# An antibody Fv against a Haloarcula HalOD1 domain

The surface covered by the binder combined a loop near the start of the target sequence, rich in small residues, with a neighbouring patch of charged side chains on strands and turns. The target was a HalOD1 output domain-containing protein from Haloarcula, possibly represented by a single domain, and the binder was an antibody Fv.

Target sequence: MTTSSGGSEGFRVGAGESPGDAVLRCVAAEKGCEVLDLAPLQDTIDVHALDQLFEAPGVEALEFSYEGFDVSVEPDRIYLTEQQ

Starting design: VH: EVKLHQSGAELVNPGASVKISCKAPGYPDNGKWIEWVKQRPGHGLEWIGEINLVKGETNYNEKFKDKATFTADTSSNTAYMQLSSLTSDDSAVYYCAKGPDTYWGQGTTVTVSS VL: DIELTQSPSSMYASLGERVTITCKASQDFVTPINWFQQKPGKSPKTLIYHTGTLTDGVPSRFSGSGSGQDYSLIISSLEFEDMGIYYCLQDSNFPVTFGGGTKLELK

Predicted complex (target, then binder):
Amino acid sequence: MTTSSGGSEGFRVGAGESPGDAVLRCVAAEKGCEVLDLAPLQDTIDVHALDQLFEAPGVEALEFSYEGFDVSVEPDRIYLTEQQ
Amino acid sequence: EVKLHQSGAELVNPGASVKISCKAPGYPDNGKWIEWVKQRPGHGLEWIGEINLVKGETNYNEKFKDKATFTADTSSNTAYMQLSSLTSDDSAVYYCAKGPDTYWGQGTTVTVSS
Amino acid sequence: DIELTQSPSSMYASLGERVTITCKASQDFVTPINWFQQKPGKSPKTLIYHTGTLTDGVPSRFSGSGSGQDYSLIISSLEFEDMGIYYCLQDSNFPVTFGGGTKLELK
């Protein structure tokens, strides 16, 4: 049984939105810039592989560094933690 | 078509509690969060909050944190919402959804008798 | 909380007419707007996510656009089955919030 205080802040992954596109959108929003202003995500992680990985029901999270953030990708959430 | 199955309509007395279930089908969609939404006739839609079916984590709209309590049964892929201290303002159709932009349950009508 | 203001609250339109429904956000941060349709007695059905992307199975006469605070849902040529109530929603910030709805009725 869960407690009355829970949940976490983060960004939602929208319906039909790939994890890769969600990362780009969330990082751009957090930096206040356009996606085209970001370093190519493909240079950090294989975007196709990222997207395919989360089609599997058993994947809980994937973490990597991108654009000055520690990025945590979950099936329906993106969490960004600013690096020092 | 309906992909989330909710429990049936409830007629309850003021001051009582009611518990609504929402069974997700265990489909290949990896989303783990179940959203709860209230719809009163003529009043639009209000987000009540959400629960993670796997971890049991919750996130409540502040307006509802003293009204609604979420629980989950991971083994049956079922989310529950309990509404307490019912009043006529709680009479509504309650929906569960898997992401508010994905798919919705069929709705559960709660009627609080006067 | 991000407030979404839909216009109009209700309207009548004829078959084949172009229909435009607007959704104005109280803050310019709300980039992804979703649109859904609810027919009387039925569950909501998502039409558009991410401002302009159609959900699978949604007819191409539906489209969405917008940026900043101003968003639109357009039905290019109204069909009989398009009657219902249309809502915008944002889920970029918690709490999730919905527009007040636009009731679309045939003339």
């Amino acid at each position: 049984m869960t407690t009355s205080s829970g949940g976490s802040e983060g960004f939602r992954v929208g319906a039909g939105e790939s994890p890769g596109d969600a990362v780009l959108r969330c990082v751009a929003a957090e930096k206040g810039c356009e996606v085209l202003d970001l370093a190519p995500l493909q240079d950090t992680i294989d975007v196709h592989a990222l997207d395919q990985l989360f089609e599997a029901p058993g994947v809980e999270a994937l973490e990597f560094s991108y654009e000055g953030f520690d990025v945590s990708v979950e099936p329906d959430r993106i969490y960004l933690t600013e690096q020092q | 078509e309906v992909k989330l199955h909710q429990s049936g309509a409830e007629l309850v007395n003021p001051g009582a509690s009611v518990k609504i279930s929402c069974k997700a089908p265990g489909y290949p969609d990896n989303g783990k969060w179940i959203e709860w939404v209230k719809q009163r006739p003529g009043h639009g839609l209000e987000w009540i909050g959400e629960i993670n079916l796997v971890k049991g984590e919750t996130n409540y709209n502040e307006k509802f944190k003293d009204k609604a309590t979420f629980t989950a049964d991971t083994s049956s892929n079922t989310a529950y919402m309990q509404l307490s201290s019912l009043t006529s303002d709680d009479s509504a159709v309650y929906y569960c959804a898997k992401g508010p932009d994905t798919y919705w349950g069929q709705g559960t009508t709660v009627t609080v008798s006067s | 909380d991000i407030e979404l203001t839909q216009s109009p609250s209700s309207m009548y339109a004829s078959l084949g007419e172009r229909v435009t429904i607007t959704c104005k956000a109280s803050q310019d941060f709300v980039t992804p707007i979703n649109w859904f349709q609810q027919k009387p007695g039925k569950s909501p059905k998502t039409l558009i996510y991410h401002t302009g992307t159609l959900t699978d199975g949604v007819p191409s006469r539906f489209s969405g656009s917008g940026s900043g605070q101003d968003y639109s849902l357009i039905i290019s040529s109204l069909e009989f089955e398009d009657m219902g109530i249309y809502y915008c929603l944002q889920d970029s910030n918690f709490p999730v919030t919905f527009g007040g709805g636009t009731k679309l009725e045939l003339k």

All structures and all shifts in binding described here came from computation, and none was checked by experiment. Numbering runs sequentially along each chain, and residues without a heavy-chain or light-chain label belong to the target.

At the start, heavy-chain E35, E50 and K55 formed salt bridges with target R12, R77 and E74, respectively. Heavy-chain N30 and K32 made hydrogen bonds with F54 and D76, and heavy-chain W33 lay against R77. Light-chain Y49 and H50 covered A15 to E17, while light-chain D91 rested on R12 and light-chain F94 on R77. Each candidate was built on the best design so far and compared with it.

## The region around R12 and A15

The first candidate, heavy-chain D101→F + light-chain S92→M, scored above the starting design, and both replacements were kept. In a shifted pose, the methionine in CDR-L3 lay against R25, where serine had made no lasting contact. The aspartate in CDR-H3 had grazed A15, and the phenylalanine only grazed R12. Added nonpolar contact with the arginine's stem may have helped, although the two effects could not be separated.

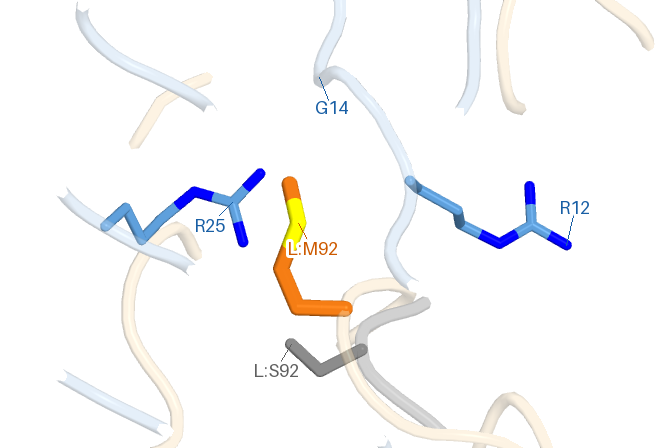
Light-chain S92→M beside target R12, G14 and R25, with the old side chain in gray, the new one in orange and target residues in blue. The close-ups each come from a single predicted structure, whose polar contacts are dashed; the text counts only contacts that most of the models share.

Heavy-chain E50→Y + light-chain F94→W ranked far lower, and no reliable pose emerged. The CDR-H2 glutamate had been bridging both R12 and R77, and the phenylalanine had rested on E9 and R12. Removing a negative charge between the arginines was a plausible cause, as was crowding by the larger rings.

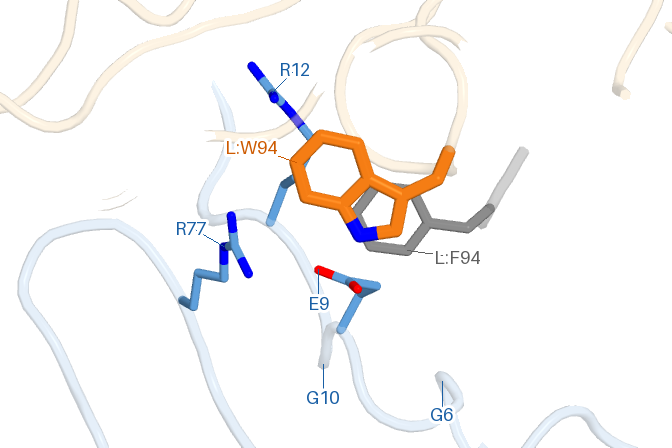
Light-chain F94→W with target E9, R12 and R77.

With light-chain T31→Y + Y49→F + D91→E, the ranking was essentially unchanged, and the replacements were not retained. Light-chain position 31 stayed clear of the target, and the framework phenylalanine covered A15 and G16 as tyrosine had, suggesting that the hydroxyl was dispensable. The glutamate preserved the main-chain hydrogen bond to R12 and added a bond to the A15 backbone, without net benefit.

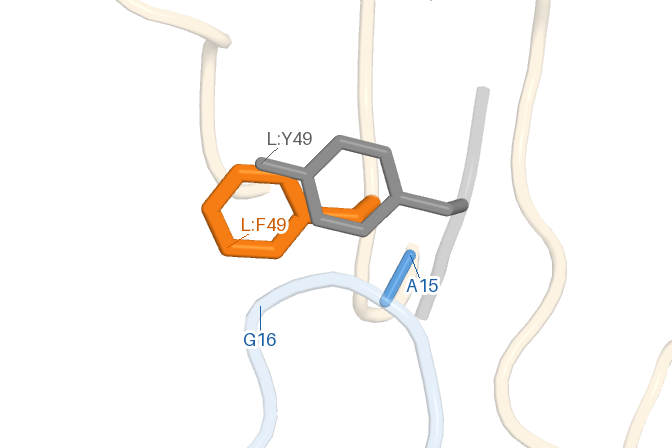
Light-chain Y49→F over target A15 and G16.

Heavy-chain E50→I + light-chain P32→G was far less likely to bind, by the model, which could not place it convincingly. The CDR-L1 proline had no stable target contact, though glycine might have loosened its loop. Isoleucine could not replace the salt bridges to R12 and R77, and the loss of heavy-chain E50 was the feature shared with the earlier steep drop.

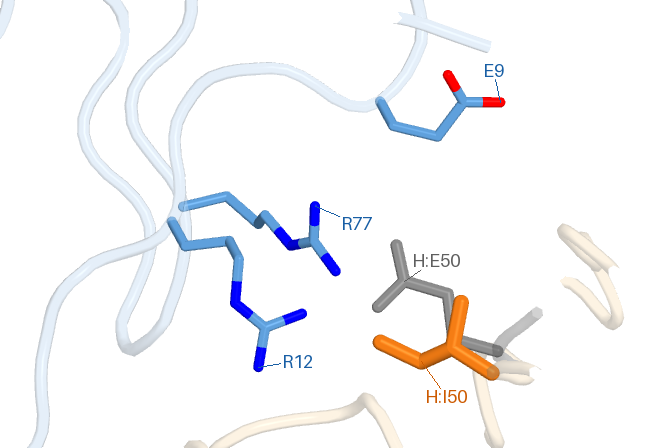
Heavy-chain E50→I near target E9, R12 and R77.

On its own, light-chain D91→G scored below the best design so far. Its hydrogen bond to R12 used the binder's main chain and survived, so the contacts did not explain the decline. The aspartate may have supplied favourable charge near the arginine, or glycine may have made CDR-L3 too flexible.

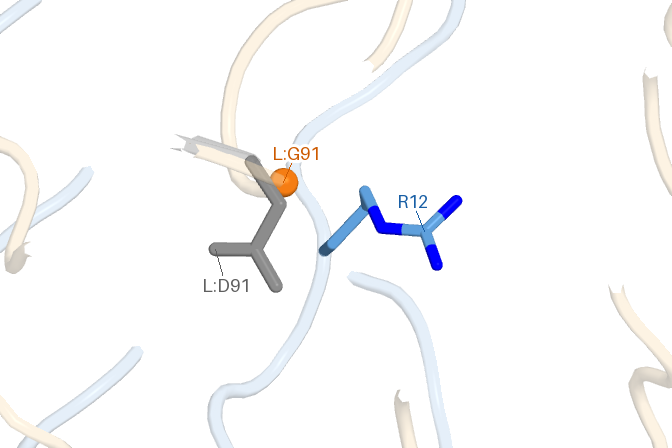
Light-chain D91→G next to target R12.

## The CDR-H2 edge and the CDR3 loops

Heavy-chain V54→R ranked about level and was not carried forward. Valine had made no regular contact, whereas arginine reached E60 and formed a salt bridge. An exposed ion pair at the edge of an interface may gain little over the interactions both partners already have with water.

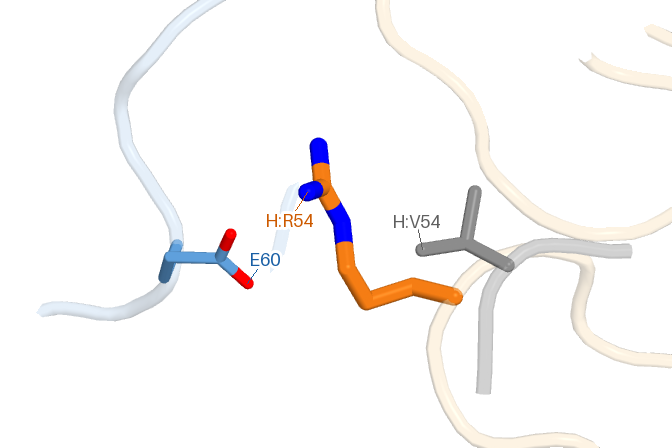
Heavy-chain V54→R and target E60.

The pair heavy-chain G99→D + light-chain M92→E ranked lower and yielded no dependable pose. The glycine had lightly touched A15, and the methionine had packed against R25. Although glutamate could in principle pair with that arginine, adding acids at a close approach and a packing site may have been unfavourable on an already acidic target.

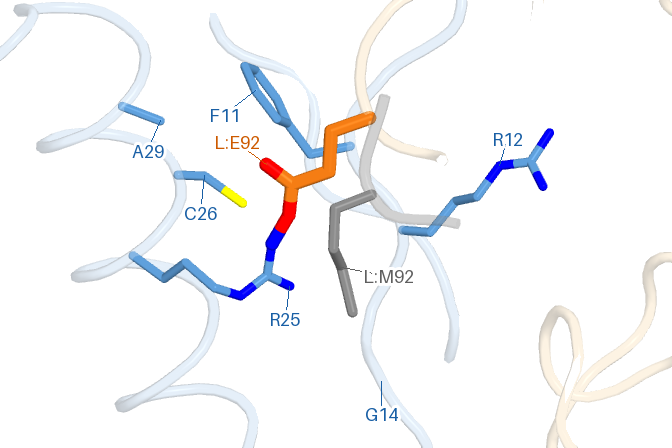
Light-chain M92→E among target residues including R12, G14 and R25.

Heavy-chain T102→L + light-chain T31→N + D91→G was less likely to bind, by the model. Leucine made fuller contact with A15 than threonine had, asparagine brushed R25, and glycine again retained the main-chain bond to R12. Since light-chain D91→G had been unfavourable alone, it could account for the result, and the other replacements evidently did not make up for it.

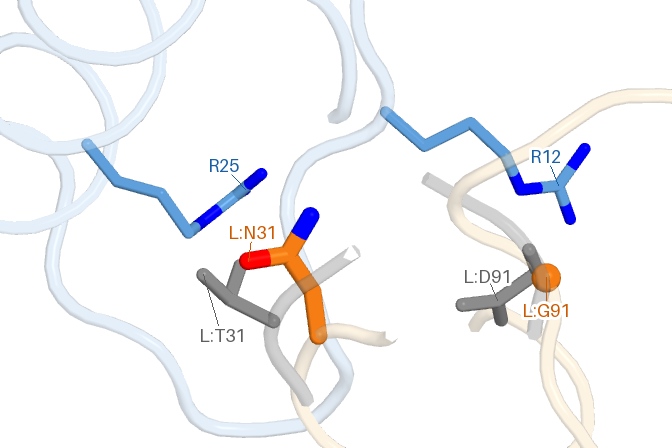
Light-chain D91→G + T31→N with target R12 and R25.

Heavy-chain P100→S + light-chain F94→Y + V96→P ranked higher, and all three replacements were carried forward. Serine maintained the former proline's packing on G14 and A15 and added a hydrogen bond to the V13 backbone. Tyrosine stayed against R12 and hydrogen-bonded to it, though contact with E9 lapsed, while the new proline skimmed R12 as valine had. The pose moved, and heavy-chain E35 gained a salt bridge with R77. The extra polar contacts probably contributed, but no replacement was isolated.

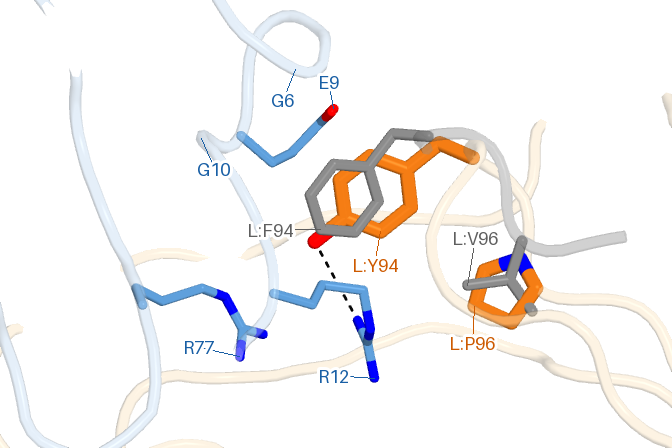
Light-chain F94→Y + V96→P near target E9, R12 and R77.

## The light-chain face

Light-chain V30→R + H50→Y scored above the best design so far and took its place. The CDR-L1 arginine formed a salt bridge with E34 from a previously unengaged position, and the CDR-L2 tyrosine lay on E17 as histidine had. As the pose shifted, light-chain M92 gained packing on G14 and E17, and light-chain P96 settled against R12, although light-chain Y94 lost its hydrogen bond to R12. The gain could have come from the new charge pair, the closer fit or both.

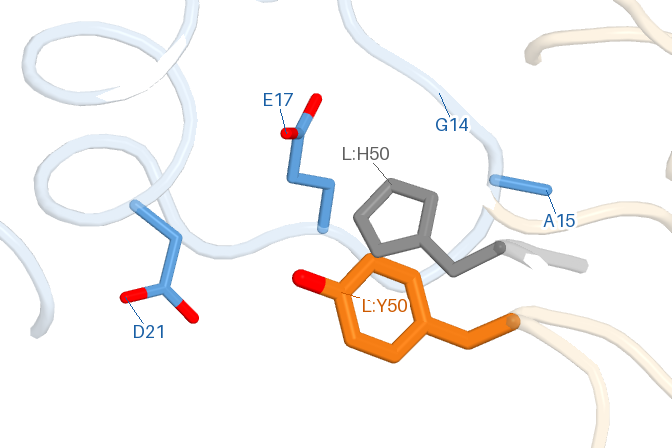
Light-chain H50→Y beside target G14, A15, E17 and D21.

Light-chain N93→Y left the ranking much as it was and was set aside. Unlike asparagine, tyrosine packed against R25, and light-chain M92 gained a main-chain hydrogen bond to the same residue. Heavy-chain W33, however, lost its main-chain bond to D76, so a gain on one side may have been offset on the other.

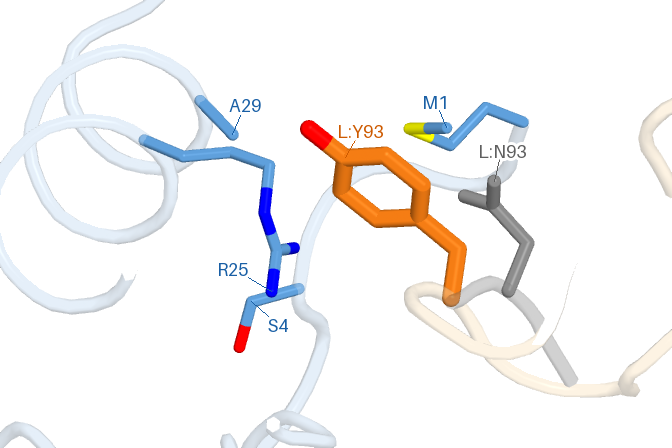
Light-chain N93→Y with target residues including R25 and A29.

Heavy-chain F101→T + light-chain R30→V + M92→S ranked lower. Restoring valine removed the salt bridge with E34 and left only a faint contact with R25. Serine merely brushed R12, G14 and R25, whereas methionine had packed on G14, E17 and R25. Threonine lost the phenylalanine's marginal contact with R12, and the bond from heavy-chain W33 to D76 also disappeared. The result was consistent with a need for long side chains at these light-chain positions.

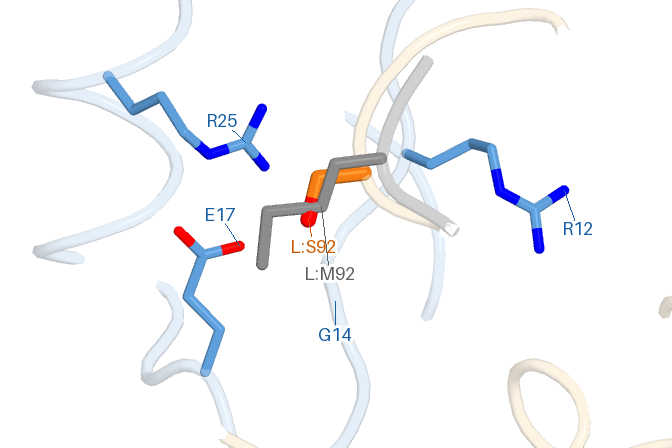
Light-chain M92→S amid target R12, G14, E17 and R25.

The candidate carrying light-chain Y49→L + Y94→Q scored about the same and was not adopted. Leucine covered A15 and G16, suggesting that this patch did not require a ring. Glutamine exchanged the tyrosine's packing on R12 and hydrogen bond to R77 for a hydrogen bond to R12, while light-chain D91 lost its main-chain bond to R12.

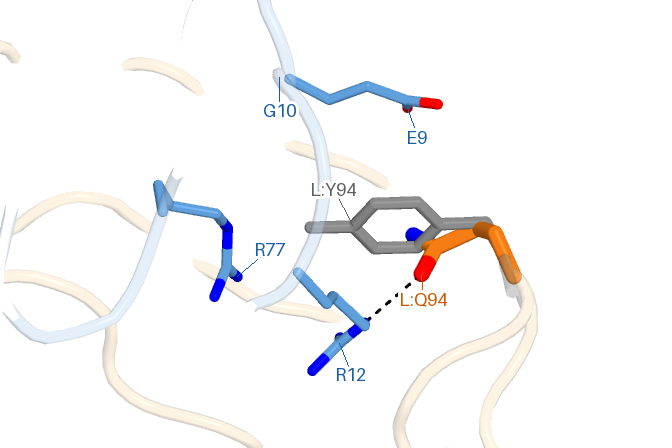
Light-chain Y94→Q near target R12 and R77.

Heavy-chain F101→L + light-chain Y94→D was less likely to bind, by the model. Leucine grazed R12 much as phenylalanine had. Aspartate, despite its complementary charge, held neither R12 nor R77, perhaps because it was shorter than tyrosine or glutamine. The salt bridge between heavy-chain K55 and E74 was lost as well.

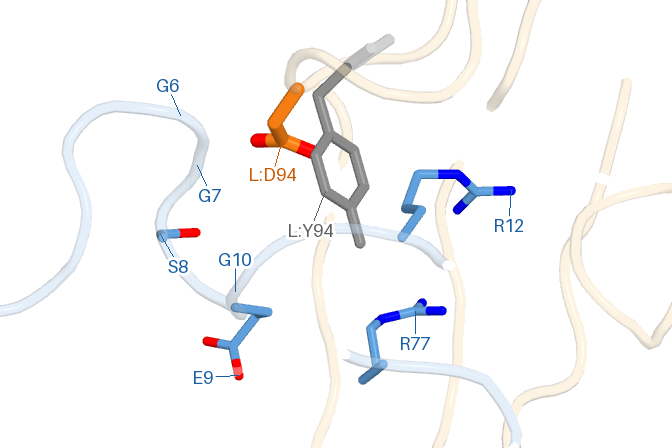
Light-chain Y94→D with target residues including E9, R12 and R77.

## CDR-H1 and the centre of the interface

Heavy-chain N30→R + K55→H + light-chain P96→Q scored far below the best design so far. The CDR-H1 asparagine had hydrogen-bonded to the F54 and A56 backbone and packed on P57, but arginine only skimmed F54 and P75. Histidine gave up the lysine's salt bridge with E74. Glutamine still packed on R12, and elsewhere heavy-chain S100 gained contact with G14 while light-chain M92 lost E17. The missing heavy-chain polar contacts offered the likeliest explanation.

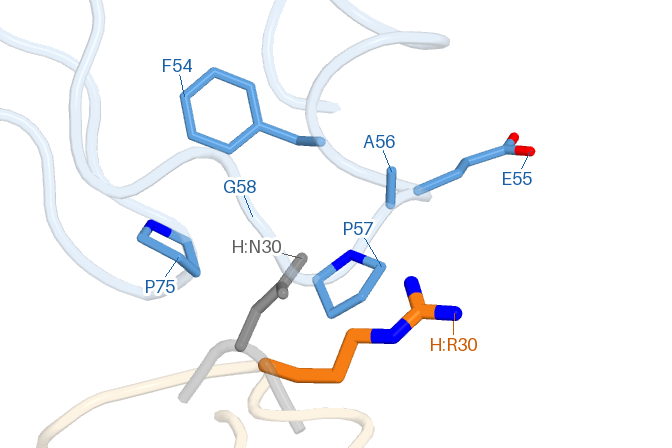
Heavy-chain N30→R beside target F54, A56, P57 and P75.

With light-chain D91→I + P96→T, the design ranked lower. Isoleucine kept the main-chain bond to R12 and added packing, while threonine hydrogen-bonded to R12 in place of the proline's packing. Light-chain M92 lost contact with E17, and light-chain Y94 lost its bond to R77. Taken with the glycine and glutamate variants, this suggested a preference for an acid at light-chain position 91.

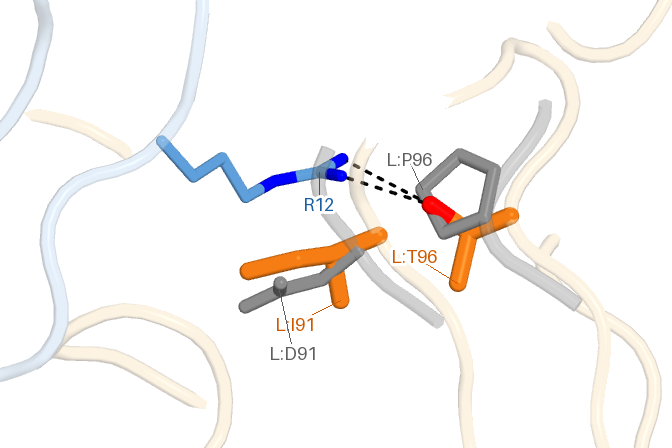
Light-chain D91→I + P96→T at target R12, with the old binder superposed on the new pose.

Heavy-chain W33→I was more likely to bind, by the model, and was retained. Isoleucine preserved both the main-chain hydrogen bond to D76 and the packing on D76 and R77. Light-chain D91 gained contact with G14, while heavy-chain S100 lost its bond to V13. These exchanges did not clearly explain the improvement, though the smaller side chain may have fitted more easily.

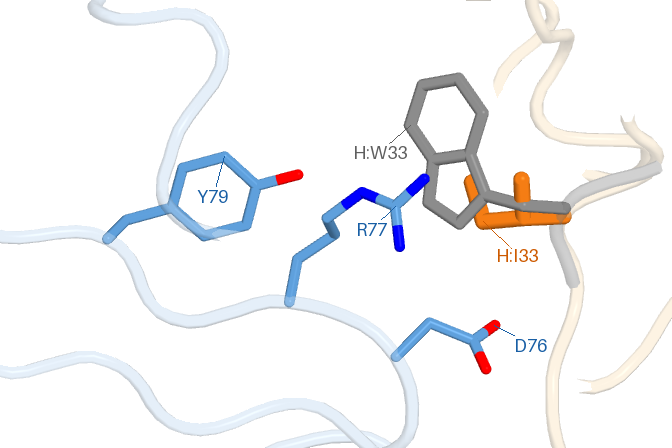
Heavy-chain W33→I against target D76, R77 and Y79.

Heavy-chain F101→Y + light-chain Y50→R + P96→W ranked far lower. The heavy-chain ring still only grazed R12. Arginine packed on E17 without forming a salt bridge and lost the tyrosine's contact with G16, and tryptophan merely brushed R12 and R77 where proline had packed on R12. In the altered pose, heavy-chain E35 bridged to R77, heavy-chain S100 bonded to V13 and light-chain D91 packed on R12. However, light-chain D91 lost G14 and A15, and heavy-chain N30 lost P75. The bulky tryptophan may have displaced the partners.

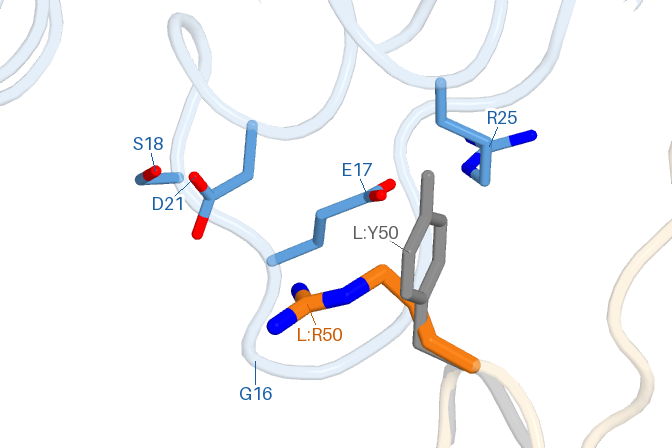
Light-chain Y50→R near target G16, E17 and D21, with the old binder superposed on the new pose.

## The final design and the preferences of the site

The best design overall carried heavy-chain W33→I + P100→S + D101→F and light-chain V30→R + H50→Y + S92→M + F94→Y + V96→P. It ranked far higher than the starting design, and its interface was predicted with moderate confidence.

Final design: VH: EVKLHQSGAELVNPGASVKISCKAPGYPDNGKIIEWVKQRPGHGLEWIGEINLVKGETNYNEKFKDKATFTADTSSNTAYMQLSSLTSDDSAVYYCAKGSFTYWGQGTTVTVSS VL: DIELTQSPSSMYASLGERVTITCKASQDFRTPINWFQQKPGKSPKTLIYYTGTLTDGVPSRFSGSGSGQDYSLIISSLEFEDMGIYYCLQDMNYPPTFGGGTKLELK

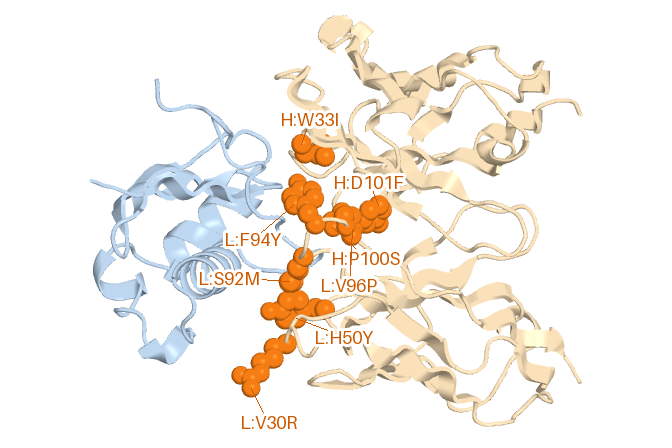
The whole final complex, with the target in pale blue, the binder in pale orange and side chains that differ from the start as orange spheres.

The predictions favoured acids facing R12 and R77, namely heavy-chain E50 and E35, with an acid also at light-chain position 91. They favoured bases at heavy-chain 55 and light-chain 30, opposite E74 and E34. Asparagine at heavy-chain 30 suited the exposed backbone around A56 and V59, and isoleucine was preferred to tryptophan at heavy-chain 33, against D76 and R77.

Along R12 to E17, the preferred designs had serine at heavy-chain 100, a hydrophobic side chain at light-chain 49, tyrosine at light-chain 50 and a methionine at light-chain 92 that also reached R25. Beside R12, they had a long, neutral hydrogen-bonding residue at light-chain 94 and a compact proline at light-chain 96. Most of these preferences were inferred from combined replacements.

The predictions argued against removing heavy-chain E50 or light-chain D91's acid, replacing heavy-chain N30 and K55 together, placing acids at light-chain 92 or 94, and putting tryptophan next to R12. Extra contacts at the rim, from heavy-chain 54 or light-chain 93, brought no predicted advantage.